Q: The target is an antibiotic biosynthesis monooxygenase from Sphingomonadaceae.

Target sequence: MISLMSVHTVAPGREEEYVAIQRMLWAKTWELEPETVRYEHYRATKPGQFVSILTFKDLAAFLEHQIADYHDDVAWDGLFIEHELQWIDPIPGAHTLAQSEIPPLPADIDEKRKVYADMLPSERPQWWGPILAHKEALA

Starting nanobody, numbered sequentially like the target: QVQLVESGGGLVQVGGSLRLSCVVSGSSFDAYSVGWYRQAPGKRREMVADIMFRGNLNYAGSVKGRFTISRDNAKKTSYLQMNNVKPEDTGVYYCRLQLFQTYWGQGTQVTVSS

The two are predicted to dock like this:
Amino acid sequence: MISLMSVHTVAPGREEEYVAIQRMLWAKTWELEPETVRYEHYRATKPGQFVSILTFKDLAAFLEHQIADYHDDVAWDGLFIEHELQWIDPIPGAHTLAQSEIPPLPADIDEKRKVYADMLPSERPQWWGPILAHKEALA
Amino acid sequence: QVQLVESGGGLVQVGGSLRLSCVVSGSSFDAYSVGWYRQAPGKRREMVADIMFRGNLNYAGSVKGRFTISRDNAKKTSYLQMNNVKPEDTGVYYCRLQLFQTYWGQGTQVTVSS
Repeated sequence: MISLMSVHTVAPGREEEYVAIQRMLWAKTWELEPETVRYEHYRATKPGQFVSILTFKDLAAFLEHQIADYHDDVAWDGLFIEHELQWIDPIPGAHTLAQSEIPPLPADIDEKRKVYADMLPSERPQWWGPILAHKEALA
Repeated sequence: QVQLVESGGGLVQVGGSLRLSCVVSGSSFDAYSVGWYRQAPGKRREMVADIMFRGNLNYAGSVKGRFTISRDNAKKTSYLQMNNVKPEDTGVYYCRLQLFQTYWGQGTQVTVSS
């Protein structure tokens, strides 16, 4: 599994435009990408703030999402005053999904996919180490 | 070890121009969003301009039409071209590299004088 959280703060007065884009991305993703596990968009309580949770079955599914042509026509210019993307991991014992895994890149990966594969970290953050070790104690 | 090094700050006259540079090392660059933020004394750090990972551009309203952000992926470098500067553009300018983690440069001072 590969899970991500995005947080977007949208420019005042452009929230409906952002929502229209998110509806299109949501519809296209679920229509075209059967390896999508979660792809949900939320409005937060802070003005103009939106949160999205994305989960893909594996690296290949994540890369298919990133290279999909329907992204090429999205008019994001000027929409954001702030944006953030995080790799997030299921907490052992407090989640139904398997923990995130980022395998080594395939030797035959094409250049378009390789650019987006570099978005993912090559290693888990070190501070996750105590959390992962605690999983064995709970089991 | 990701490092971001800003340069090109300094004193500039009202209406003048300045070009800031940010060189990134220790990381891939192309997949990251790159941005320029500024902080005036006693204020929060605010976005000035950024380029999202898909190439989308964002500018603060106060700098739109005057500042231009660009990137050179081969050099792992981000640029902020500041034209027609105003006194309110005075502050410390920070380079930001963002994807799953946020990295900041140490900042470069820009002072606009009359």

A: All structures and binding effects here are computed by models, and none is an experimental finding.

Q: What happens with R54F and L57N, both in the binder's CDR2?

A: Predicted binding is much weaker. Originally, binder R54 hydrogen-bonds to target Q66 and Y116 and rests against H71, while the backbone of binder L57 bonds to target D77 and G78. Phenylalanine cannot supply arginine's side-chain bonds, but the variant has no reliable placement on the target, so neither edit can be singled out. The starting design remains the baseline.

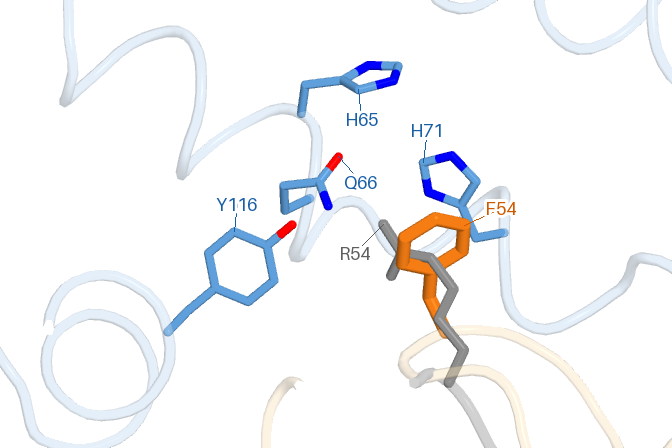
R54F beside target H65, Q66, H71 and Y116, with the old side chain gray, the new one orange and target residues blue. In every panel, a dashed line is a polar contact in that particular model; the description keeps to bonds found in a majority of the models.

Q: What about L99V in CDR3?

A: Predicted binding is stronger, and V99 is carried forward. Leucine and valine both lie against target M119, so the contacts do not explain the gain. Possibly the shorter side chain keeps that greasy contact while fitting more easily into the loop.

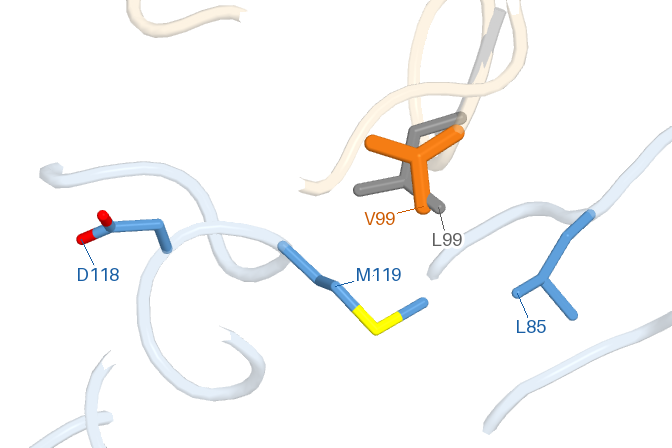
L99V with target L85, D118 and M119.

Q: How do Y32F in CDR1, M52F in CDR2 and V99Q fare together?

A: They give weaker predicted binding and are dropped. Binder position 32 loses its faint touch on target D118. Binder F52 meets target F80 and H83 as methionine does, and binder Q99 still reaches target M119. However, binder L57 loses its backbone bonds to target D77 and G78. A rigid ring at 52 might displace CDR2, though this variant cannot separate the edits.

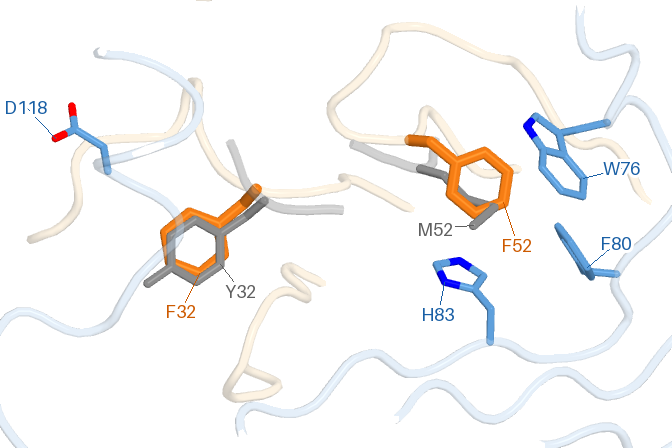
M52F and Y32F with target W76, F80, H83 and D118.

Q: And N58F in CDR2?

A: The variant is predicted to bind much more weakly. Binder N58 hydrogen-bonds to the backbone of target G78, L79 and F80. Phenylalanine covers the same residues but forms none of those bonds. An exposed loop backbone needs polar partners, which probably explains why a small amide suits it better than a ring.

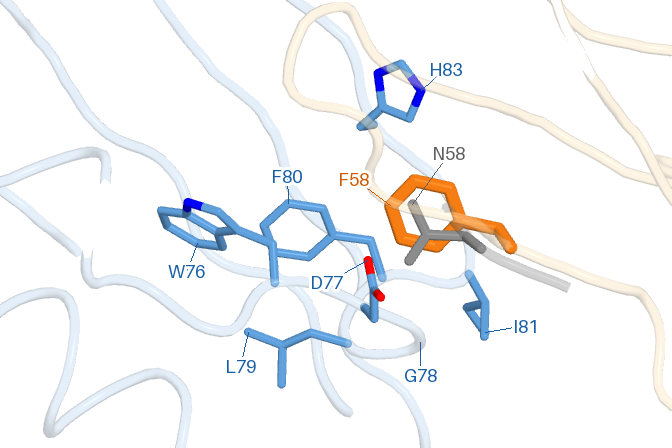
N58F with target W76 through I81 and H83.

Q: What does N58P do at the same position?

A: Predicted binding is far weaker here too. No dependable bound arrangement emerges, so there are no new contacts to read. Proline lacks the amide that binder N58 offers the target's G78 to F80 backbone, and it may also distort the binder's own chain. Asparagine stays.

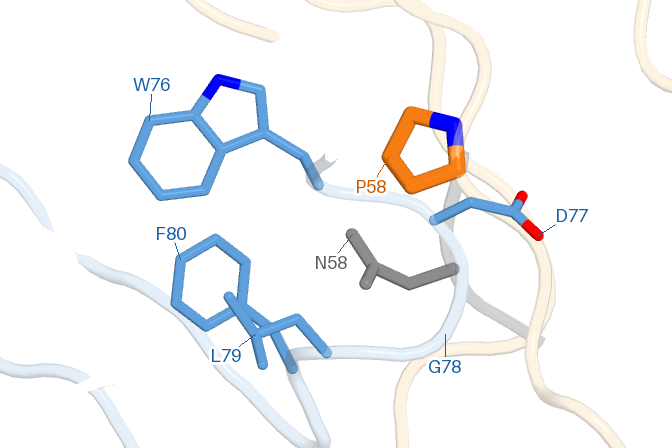
N58P with target W76, D77, G78, L79 and F80.

Q: What comes of F53L, also in CDR2?

A: Predicted binding weakens, so the baseline keeps F53. Both side chains sit against target Y116 and M119. Since the partners are unchanged, the difference may lie in the quality of the fit: a broad aromatic face can cover a tyrosine and a methionine more fully than leucine can.

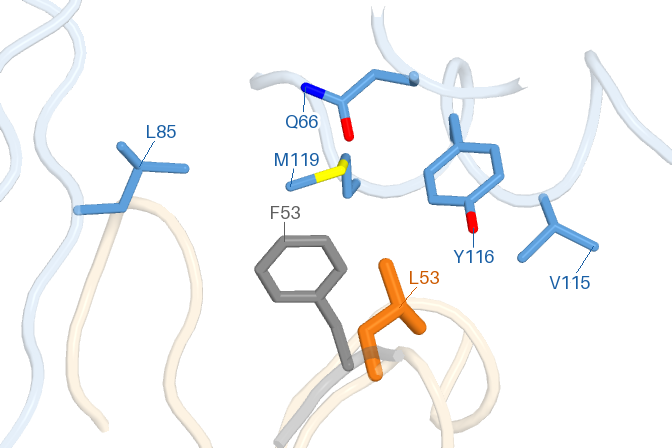
F53L with target Q66, L85, V115, Y116 and M119.

Q: How does N56Y in CDR2 compare with the baseline?

A: Its predicted binding is weaker. Binder N56 leans on target W76. Tyrosine keeps that contact and extends to target H71, bonding to its backbone. Meanwhile, binder R54 loses its bond to target Y116, and binder A31 leaves target D118. The large ring may shift its neighbours, and the new bond is not enough to earn it a place.

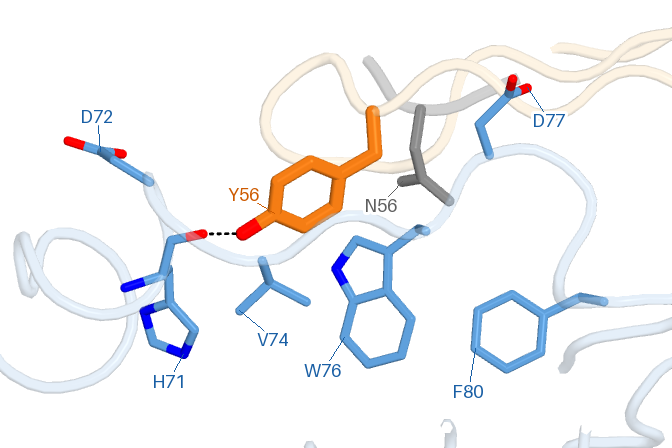
N56Y with target H71, D72, V74, W76, D77 and F80.

Q: What about N56S combined with V99G and F100L in CDR3?

A: Together they strengthen predicted binding, and all three enter the baseline. Binder S56 adds a bond to the backbone of target W76 and touches D77. Binder G99 only grazes target L85 and M119. Binder L100 gives up phenylalanine's contacts with target Q86 and P121, but keeps L4, F62, L85, W87, M119 and L120, and now pairs backbone to backbone with W87 and M119.

Elsewhere, binder S28 and Y32 gain bonds to target D118, and binder M52 reaches target W76. Binder A31 leaves D118, and binder R54 loses bonds to the side chains of target Q66 and Y116. Smaller residues may let the loops settle closer, but no single edit can take the credit.

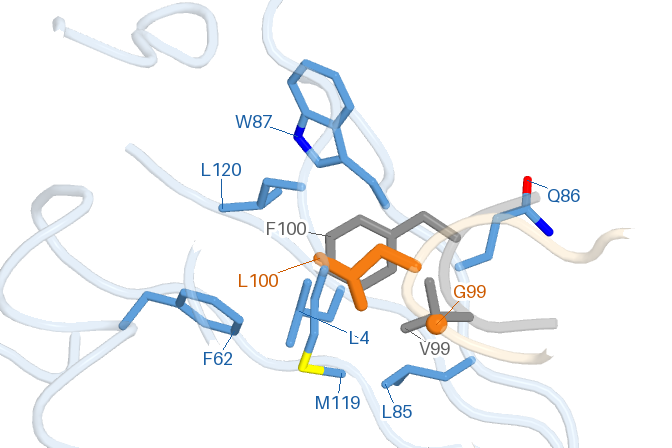
F100L and V99G with target L4, F62, L85, Q86, W87, M119 and L120.

Q: What is the effect of R96P with L100I, both in CDR3?

A: Predicted binding is much weaker. Binder R96 forms a salt bridge with target E82 and a bond to the H83 backbone, while proline makes no lasting contact. Binder I100 stays in the hydrophobic patch but loses target L4 and F62 and the backbone pairing with W87 and M119. Binder Y37 also lets go of target E82, although binder R54 regains its earlier bonds. Either edit could be responsible, and neither is kept.

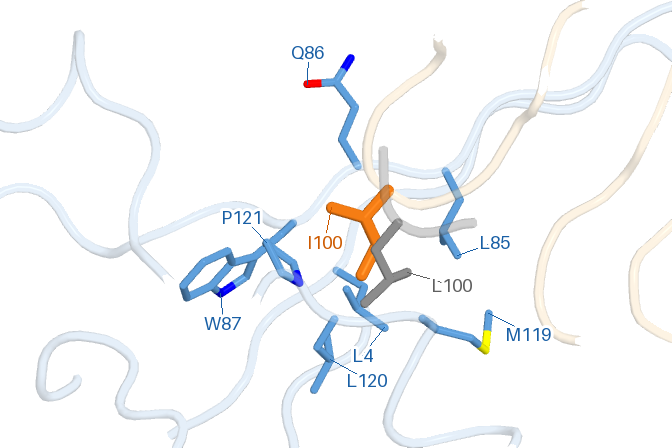
L100I with target L4, L85, Q86, W87, M119, L120 and P121.

Q: And F29W with Y32Q in CDR1?

A: Predicted binding is about the same, and the baseline stands. Neither ring at binder position 29 holds on to the target, and binder Q32 bonds to the target D118 backbone just as tyrosine does. Binder R54 gains a bond to target Q66, while binder Y37 and R96 lose their links to target E82. That suggests the E82 contacts are dispensable, or that the gain offsets them.

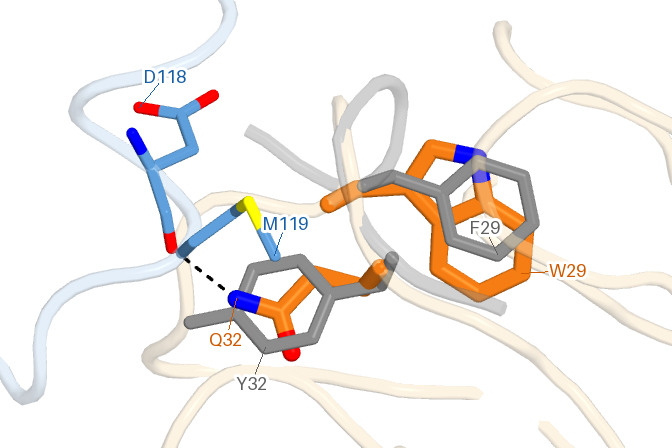
Y32Q and F29W with target D118 and M119.

Q: How does N58Y fare?

A: It is predicted to bind far more weakly. Tyrosine lies against target G78, F80 and I81 without replacing asparagine's bonds to the loop backbone, and binder S28 and Y32 lose their bonds to target D118. The hydroxyl presumably sits too far out to stand in for the amide. As with phenylalanine and proline, the likely problem is losing a short polar side chain.

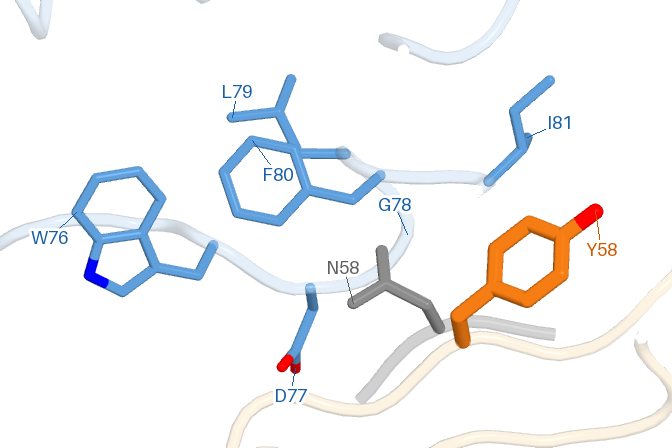
N58Y with target W76, D77, G78, L79, F80 and I81.

Q: What about L57I on its own?

A: Predicted binding is essentially unchanged, and L57 stays. Isoleucine preserves the bonds to target D77 and G78. These come from the binder's backbone, which plausibly explains why a similar side chain makes little difference.

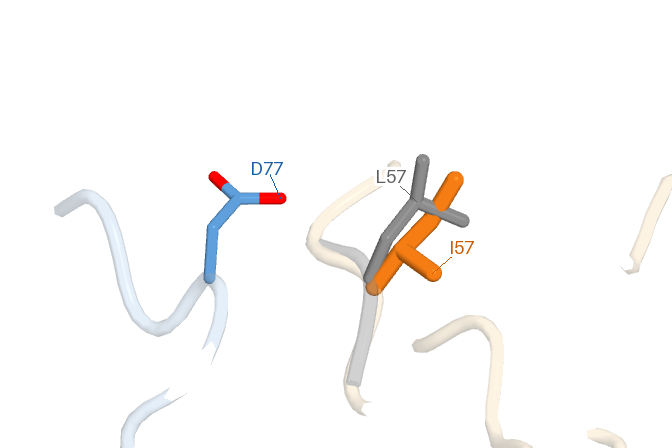
L57I beside target D77.

Q: What happens when Y32L, L57Y and G99T are combined?

A: The combination has much weaker predicted binding and is set aside. Binder L32 trades the bond to target D118 for contact with L85 and M119. Binder T99 also presses on M119, and binder Y57 keeps its backbone bonds. Binder S28 and A31 come away from target D118 and V115, respectively, while binder R54 gains a salt bridge to target D72 and a bond to Y116. Crowding near M119 may dislodge CDR1, but the edits cannot be judged separately.

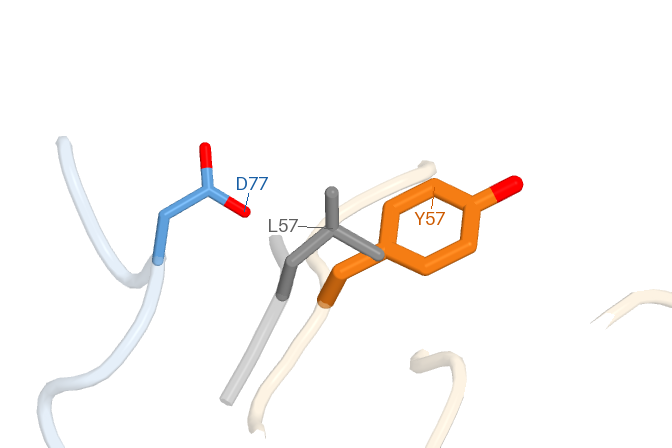
L57Y beside target D77.

Q: And A31Q in CDR1 with S56V?

A: Predicted binding comes out far weaker. Binder Q31 keeps alanine's contact with target V115 and adds M119, yet binder S28 and Y32 lose their hold on target D118. Binder V56 still touches target W76, but has no hydroxyl to bond to its backbone and no longer meets D77. Both bulk at 31 and lost polarity at 56 are plausible causes, and both edits are discarded.

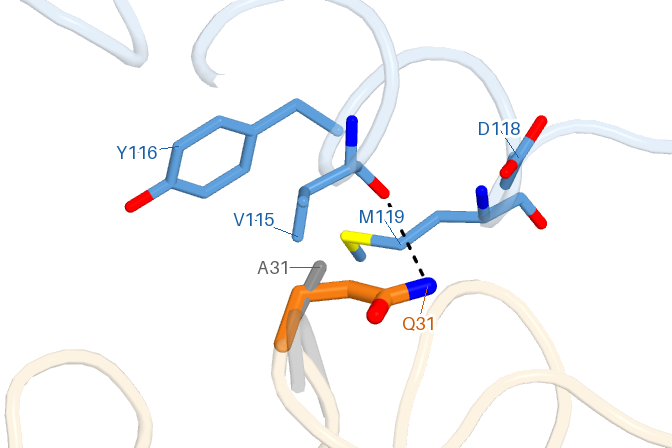
A31Q with target V115, Y116, D118 and M119.

Q: What does R54L do alone?

A: It makes predicted binding much weaker. In the baseline, binder R54 bonds to the target Q66 backbone and to H71, which it also lies against. Leucine merely brushes target Y116, and the bonds from binder S28, Y32 and S56 disappear too. The site seems to need arginine's reach and hydrogen-bond donors, which would also fit the earlier variant containing R54F.

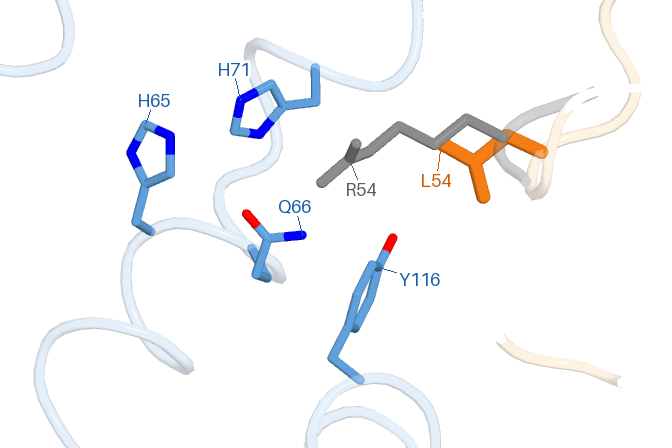
R54L with target H65, Q66, H71 and Y116.

Q: How about S33T in CDR1 together with L100I?

A: Much weaker binding is predicted, so the baseline holds. Binder T33 sits more firmly on target H83 than serine does, but binder R96 loses its bond there, binder Q98 leaves target E84, and binder S56 loses its bond to target W76. Binder I100 again lacks target F62 and the backbone pairing with W87 and M119. Branching next to the backbone may hinder that pairing, though isoleucine is never tested alone.

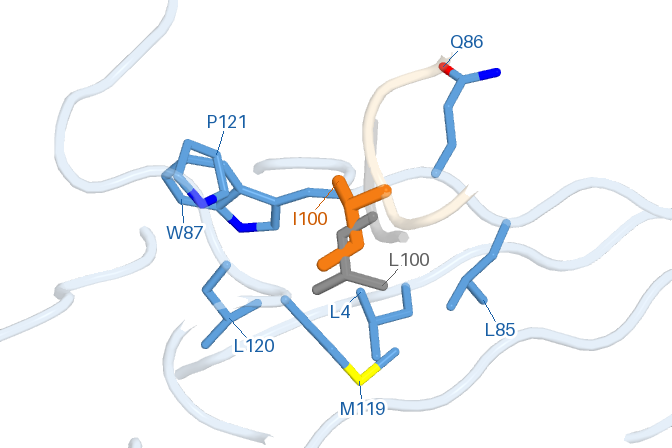
L100I with target L4, L85, Q86, W87, M119, L120 and P121.

Q: What results from D30S with Y32F in CDR1?

A: Predicted binding is stronger, and both edits are kept. Binder position 30 only skims target V115 before and after, but serine removes a negative charge that might be unwelcome near target D118. Binder F32 exchanges tyrosine's bond to the D118 backbone for close contact with D118 and M119. Y32F also appears in an earlier variant with weaker predicted binding, so any benefit may depend on its surroundings or come from D30S.

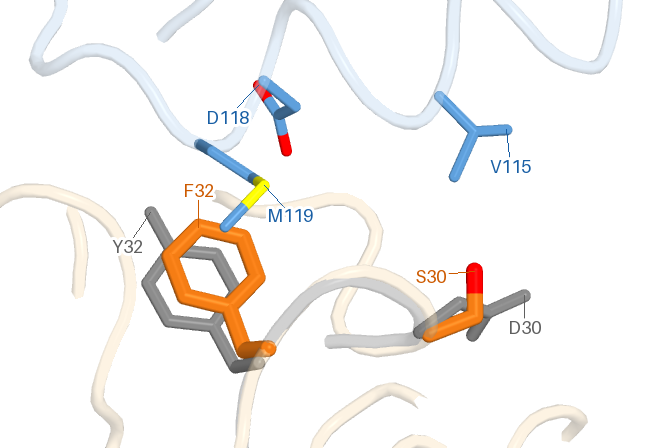
Y32F and D30S with target V115, D118 and M119.

Q: Which design is best overall?

A: That last variant, which differs from the start by D30S, Y32F, N56S, L99G and F100L. Its predicted binding is much stronger than the starting design's, and its interface is modelled with confidence.

Final sequence: QVQLVESGGGLVQVGGSLRLSCVVSGSSFSAFSVGWYRQAPGKRREMVADIMFRGSLNYAGSVKGRFTISRDNAKKTSYLQMNNVKPEDTGVYYCRLQGLQTYWGQGTQVTVSS

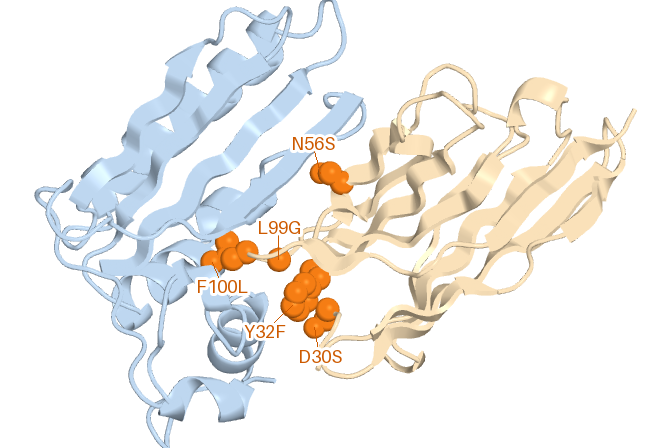
The whole final complex, with the target pale blue, the binder pale orange and side chains that differ from the start as orange spheres.

Q: What does this target want from a binder?

A: The predictions favor short polar side chains along the target's W76 to F80 loop, above all binder N58, along with S56 and the backbone of 57, where leucine or isoleucine serves. They also favor a long hydrogen-bond donor, binder R54, toward target Q66 and H71, and an aromatic binder F53 against target Y116 and M119.

In CDR3, the preferred pattern is a small residue at 99 beside L100, which fills the target's patch of L4, F62, L85, W87, M119 and L120 and pairs with its backbone. In CDR1, it is S28 bonding to target D118, with S30, a compact A31 and F32, though support for these is indirect. Binder D50, M52, R96 and Q98 hold the target strand around H83.

The predictions argue against rings or proline at binder position 58, leucine at 53 or 54, and tyrosine at 56. Isoleucine at 100 and proline at 96 are suspect, but only from combined edits. Added contact from a bulkier side chain is generally disfavored when it displaces hydrogen bonds to the target's backbone.